The target was the acyl carrier protein of Mycolicibacterium fluoranthenivorans.

Target sequence: MSDTVKGMTATREEVLLAVRELIAERLEIPLAEVPPEAPLFELSGMDSLKLMHGMLLVEQRFGVTVDTNKAITVQTVQDLADLLLSSMEDN

Starting antibody Fv, numbered sequentially along each chain: VH: QVQLQQSGAELMKPGASVKISCKATGYTFTDDDMEWVKQRPGHGLEWIGEIDPEDGETHYNEKFKGKATFTADKSSNTAYMQLSSLTSEDSAVYYCARLDLGDGLILDYWGQGTSVTVSS VL: DIKMTQSPSSMYASLGERVTITCKASQDIKFFVNWFQQKPGKSPKTLIYRAKLLADGVPSRFSGSGSGQDYSLTISSLEYEDMGIYYCLQLYRYPLTFGSGTKLEIK

Backbone model:
């Protein structure tokens, strides 16, 4: 994995960690409380605004735009990471 | 074409209540949140709060809790704000505005404004 | 509450001049900023969202920039139709809060 080309070569594990970190930061909870299998709307303090903040911040970090029609099917932290990863591969 | 059509100007007495409507056309009403904004002369713009028409969830600016109450009617695609116990400080232009969650958090369409004047 | 400190409160500028208006947030707002233009007797019109993205139908002479706590709106070459009051809004934390506004007049 090339460290010199950010946003273009991120691994599934790196994307998942970034999603978890941004959500945890936005919700002001420990990273351990944002496991991959967690339903997004069951995370402590989550609402639609905070979910959109998390998604948009990850898009910005990785330089991608996610199809909103696909975004409405996302249910878990892992699902969001996988959607973002698939959007990076389409680039 | 998205439009937010607000109800007309209101002249009110102190202590009364008023209900302002905001009828949405040109998009799926339940897909986005509706924001309410107050503008007094010389005081700029002030966020009152918001409602999600899908489930009726609300967020209020603490300053307006007890003053403003939001509702939404899915069958008529209309959001409402009621202001209670009116005083002269409630004299303002009130706007509704759509918060488009899916396209990056943009207040992209605004109603034309409803002037409320509270006189003694 | 996040305070949005907007400056200047008013300004005069000449046609064709580059104009910059700033907003400073009391904490990091992660690019969640809208900019609005309001002409007398009219509703606000959204110019910029996510700090730097141009809203539909807005002329390309408008641009936004900034990060963290510091954001700006720039008009690259001022036109007569650009007179009005400009506001920023943070959309990062409830309550949503506006800057106090900048009145832009052409001299």

All structures and outcomes here were computed, and none was checked by experiment.

The first mutant changed light phenylalanine 31 to tyrosine and light arginine 93 to glutamine. Predicted affinity was about the same, so the starting design remained the running best. Light Arg93 had formed a salt bridge with target Glu28 while sitting near the positive target Arg26. Glutamine, which only grazed target Leu49, removed both attraction and repulsion, and these may have cancelled. Light Tyr31 gave up only a faint contact with target Gln60.

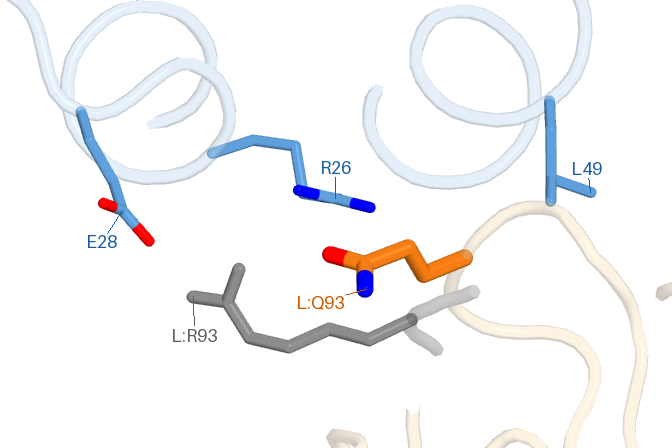
Light arginine 93 to glutamine, with the old side chain in gray, the new one in orange, and target Arg26, Glu28 and Leu49 in blue. In every panel, a dashed line is a polar contact in that particular model; only those that persist from model to model count as bonds in the text.

Heavy histidine 59 to lysine came with heavy aspartate 103 to asparagine. Predicted affinity was higher, and this mutant became the running best. In CDR-H2, His59 had scarcely reached target Asp47, whereas the longer, positive lysine formed a salt bridge with it. Heavy residue 103 made no lasting contact in either form. The bridge was the likelier cause, although the edits were not tested apart.

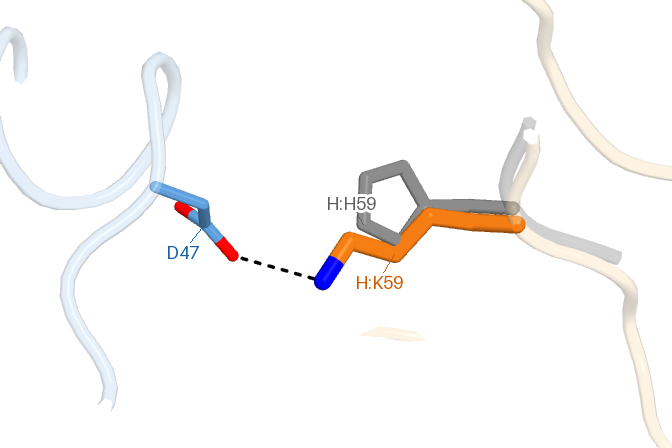
Heavy histidine 59 to lysine, with target Asp47.

Changing heavy leucine 105 to proline and light tyrosine 92 to alanine was predicted to be severely damaging. The mutant could not be placed reliably on the target. Heavy Leu105 had rested against target Leu49, Met52, His53 and Leu56, while light Tyr92 had lain against target Arg26 and His53 and hydrogen-bonded to Arg26 through its backbone. Both edits probably removed useful packing, and proline may also have distorted CDR-H3.

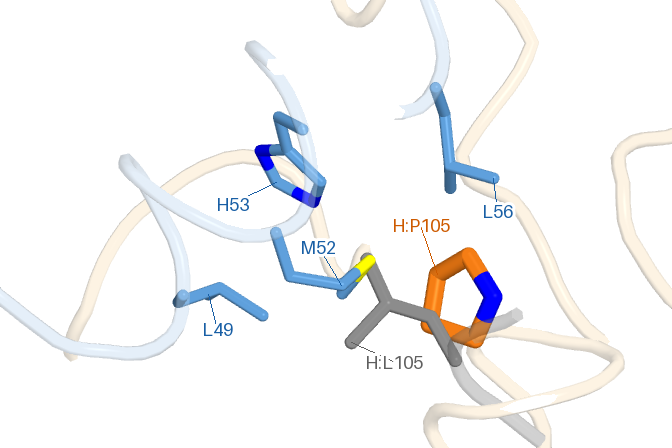
Heavy leucine 105 to proline, with target Leu49, Met52, His53 and Leu56.

The next mutant paired heavy leucine 99 to asparagine with light leucine 91 to arginine. Its predicted affinity was far lower, and no dependable binding arrangement emerged. Heavy Leu99 had brushed target Leu49, and the backbone of light Leu91 had hydrogen-bonded to target His53. Polar or bulky charged side chains may have fitted poorly beside this largely hydrophobic patch.

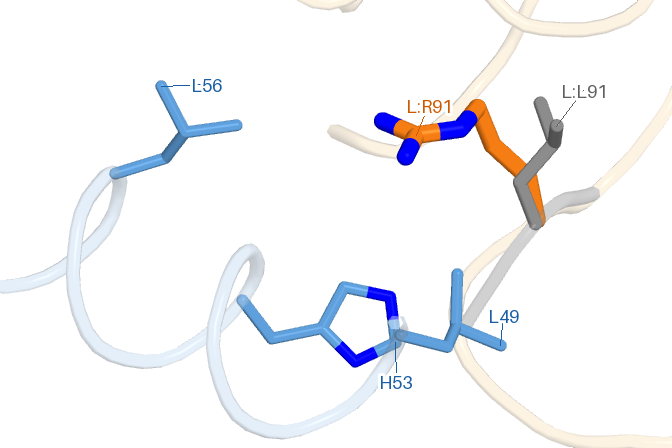
Light leucine 91 to arginine, overlaid on the earlier design's pose, with target Leu49, His53 and Leu56.

Heavy glycine 102 to glutamate, together with light leucine 91 to asparagine, was predicted to be damaging. The contacts did not explain why. Light Asn91 kept the backbone hydrogen bond to target His53, heavy Glu102 skimmed target Met52 as well as the Thr68 that glycine had grazed, and light Arg50 even gained a hydrogen bond to target Gln60.

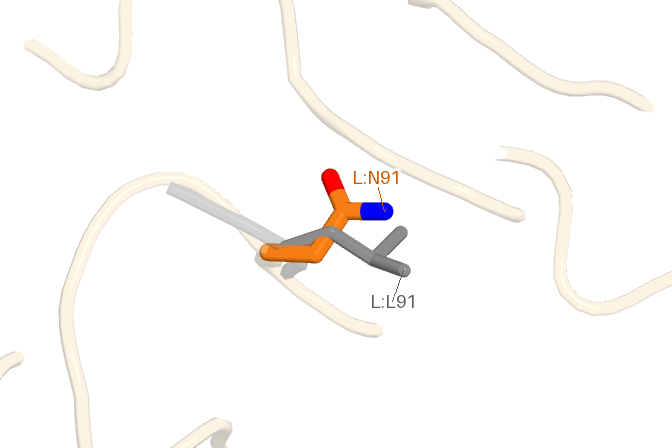
Light leucine 91 to asparagine in close-up.

Another mutant combined heavy lysine 59 to histidine, heavy asparagine 103 to aspartate and light lysine 30 to glutamine. Predicted affinity fell below that of the running best. Restoring the original heavy chain removed the salt bridge to target Asp47. In CDR-L1, Lys30 had paired with target Glu25 and leaned on target Leu57, but neutral glutamine made only faint contacts. Losing both bridges plausibly explained the drop, though their shares could not be separated.

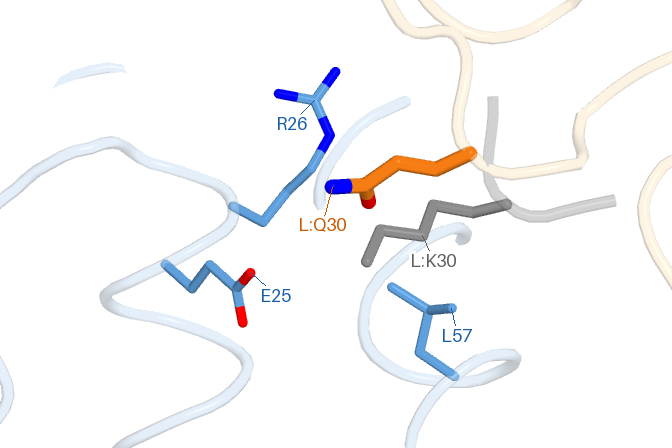
Light lysine 30 to glutamine, with target Glu25, Arg26 and Leu57.

With light tyrosine 92 to glutamine and light leucine 96 to tryptophan, predicted affinity was far lower. The antibody's placement became uncertain. Glutamine lacked the ring that had lain against target Arg26 and His53, and tryptophan added bulk where light Leu96 had just reached target Leu49. Either CDR-L3 edit could have been responsible.

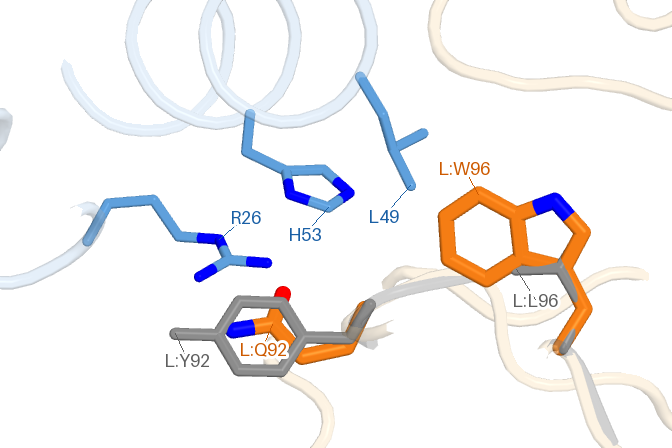
Light tyrosine 92 to glutamine and light leucine 96 to tryptophan, overlaid on the earlier design's pose, with target Arg26, Leu49 and His53.

Light lysine 30 to asparagine, made alone, was predicted to be damaging. The short, neutral side chain lost the salt bridge to target Glu25 and most of the contact with target Leu57. The antibody also shifted: light Phe32 and Arg50 lost their packing against target Leu56, and light Arg93 came near the positive target Lys50. This suggested that lysine's reach and charge helped position the light chain.

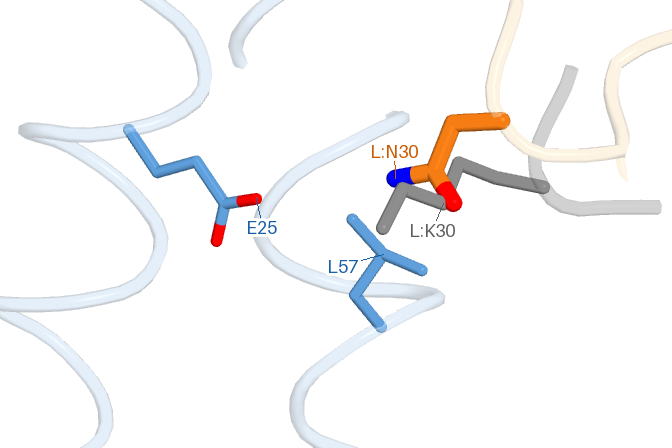
Light lysine 30 to asparagine, with target Glu25 and Leu57.

Light tyrosine 92 to glutamine was then tried by itself. Predicted affinity was again far lower, with no trustworthy model of the complex, so this edit was damaging even without the tryptophan at light position 96. Glutamine could in principle have made the same backbone hydrogen bond, which pointed to the ring's packing against target Arg26 and His53 as the important loss.

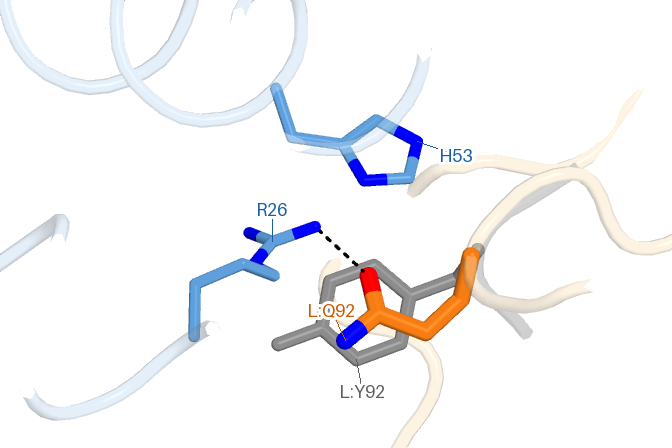
Light tyrosine 92 to glutamine, with target Arg26 and His53.

The following mutant carried heavy leucine 101 to methionine, light tyrosine 94 to arginine and light leucine 96 to alanine. The set was predicted to be advantageous, and all three edits entered the running best. Heavy Leu101 had only skimmed target Ser48 and Met52, while flexible methionine settled against both and against target Leu49. Light Arg94 kept tyrosine's contact with Leu49 and added a salt bridge to target Asp47. Light Ala96 no longer reached the target. Better packing and charge pairing could both have contributed.

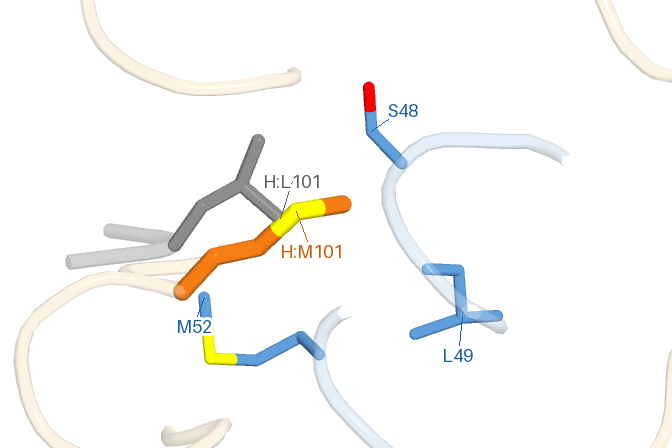
Heavy leucine 101 to methionine, with target Ser48, Leu49 and Met52.

Light lysine 30 to arginine, light phenylalanine 31 to histidine and light arginine 50 to tyrosine were made together. They were predicted to be severely damaging, and the complex was too uncertain to show new contacts. Previously, light Lys30 had bridged to target Glu25, light Phe31 had met target Leu57 and Gln60, and light Arg50 had lain along target Leu56. Keeping a positive charge at light position 30 was not enough, but no single edit could be blamed.

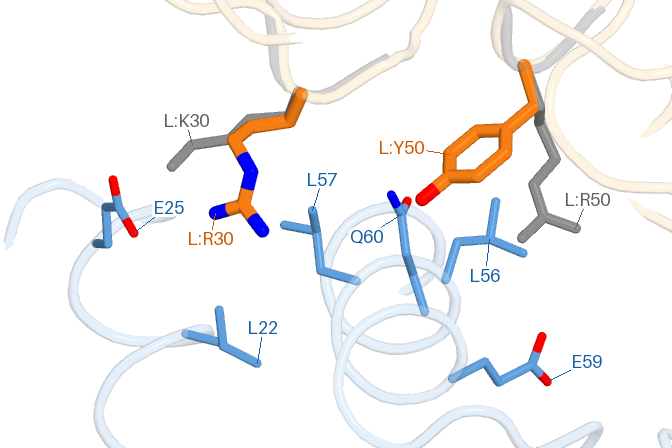
Light lysine 30 to arginine and light arginine 50 to tyrosine, overlaid on the earlier design's pose, with target residues including Glu25, Leu56, Leu57 and Gln60.

Heavy leucine 105 to isoleucine gave higher predicted affinity and was carried into the running best. Isoleucine retained the contacts with target Leu49, Met52 and Leu56 and added target His53, which leucine had not engaged in the preceding running best. The two side chains share size and hydrophobicity, so branching nearer the backbone probably suited this helical surface better.

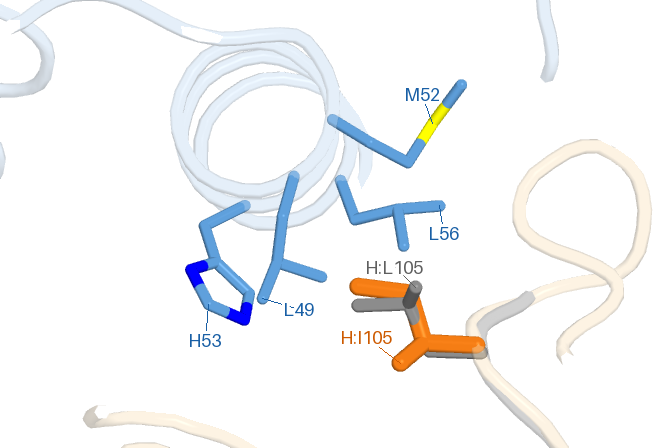
Heavy leucine 105 to isoleucine, with target Leu49, Met52, His53 and Leu56.

Light arginine 94 to tyrosine restored the starting residue at that position. Predicted affinity was lower. Tyrosine still rested on target Leu49 but could not form the salt bridge with target Asp47. This single edit isolated a contribution from light Arg94, most likely through its charge.

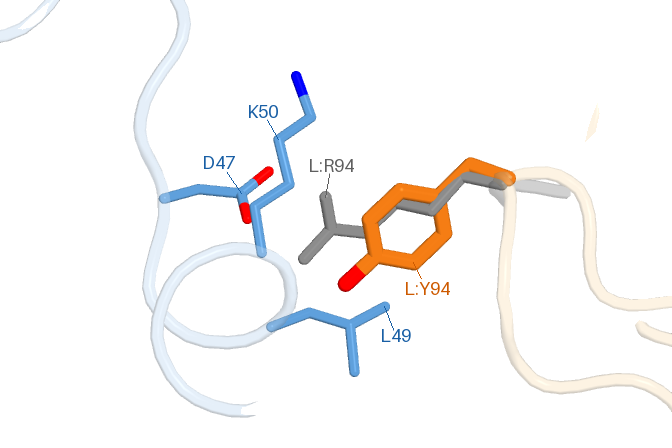
Light arginine 94 to tyrosine, with target Asp47, Leu49 and Lys50.

A mutant with light alanine 51 to leucine, light arginine 93 to serine and light arginine 94 to glutamate had lower predicted affinity. Light Glu94 kept the contact with target Leu49 but set a negative charge beside target Asp47. Light Ser93 lost the bridge to target Glu28 along with the repulsion from target Arg26, and light residue 51 made no stable contact either way. Since an earlier mutant lacking Arg93 was predicted to be tolerated, the charge reversal was the likeliest cause.

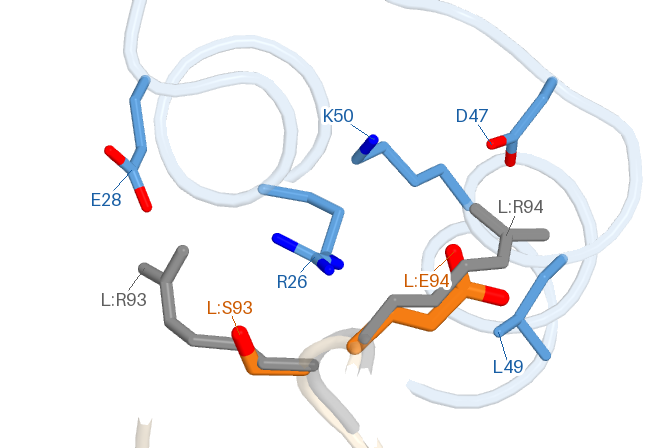
Light arginine 94 to glutamate and light arginine 93 to serine, with target Arg26, Glu28, Asp47, Leu49 and Lys50.

Heavy glycine 104 to lysine was combined with light phenylalanine 32 to isoleucine. The pair was predicted to be damaging. The ring of light Phe32 had spanned target His53, Leu56 and Leu57, whereas the smaller isoleucine held only His53. Heavy Lys104 found no partner where glycine had grazed target Leu56. Lost aromatic packing probably mattered, although replacing a flexible glycine in CDR-H3 may also have had a cost.

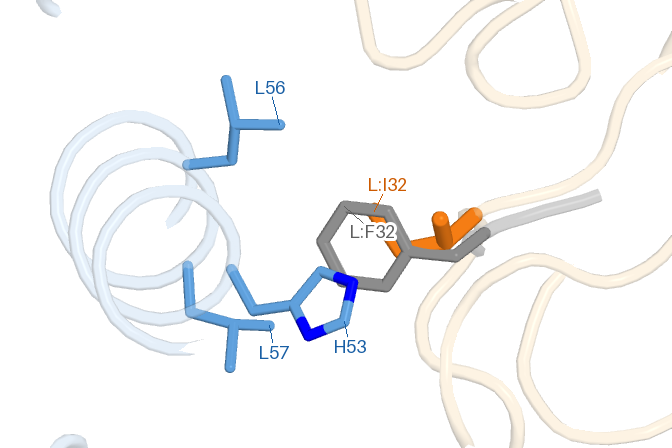
Light phenylalanine 32 to isoleucine, with target His53, Leu56 and Leu57.

The best design overall was the mutant that introduced heavy Ile105. It also carried heavy Lys59, Met101 and Asn103, and light Arg94 and Ala96. Its predicted affinity was far higher than that of the starting design, and its interface was modelled with moderate confidence.

Final design: VH: QVQLQQSGAELMKPGASVKISCKATGYTFTDDDMEWVKQRPGHGLEWIGEIDPEDGETKYNEKFKGKATFTADKSSNTAYMQLSSLTSEDSAVYYCARLDMGNGIILDYWGQGTSVTVSS VL: DIKMTQSPSSMYASLGERVTITCKASQDIKFFVNWFQQKPGKSPKTLIYRAKLLADGVPSRFSGSGSGQDYSLTISSLEYEDMGIYYCLQLYRRPATFGSGTKLEIK

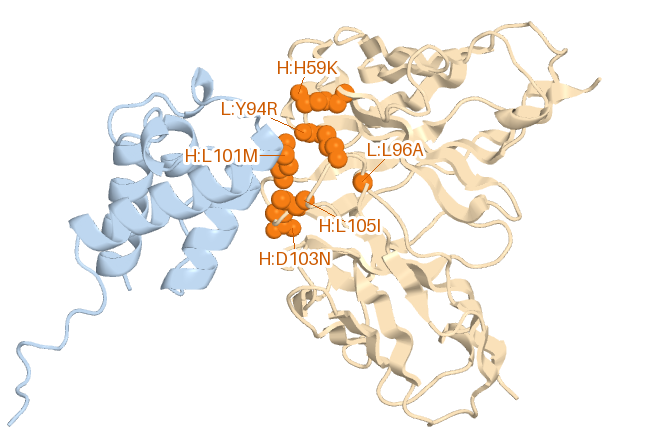
The final complex, with the target in pale blue, the binder in pale orange and the side chains that differ from the start as orange spheres.

The predictions favored a binder that covered the target's helical patch of Leu49, Met52, His53, Leu56 and Leu57 with closely fitting hydrophobic side chains. Isoleucine at heavy 105 had direct support, as did tyrosine at light 92 against target Arg26 and His53. Methionine at heavy 101 and phenylalanine at light 32 were supported only by combined edits. Around that patch, the predictions favored long, positive side chains facing the target's acids: lysine at light 30 for Glu25, and arginine at light 94 and probably lysine at heavy 59 for Asp47. They argued against removing the ring at light 92, neutralizing light 30, and neutralizing or reversing the charge at light 94. Less certainly, because other edits came with them, they also disfavored proline at heavy 105 and polar replacements for light Leu91.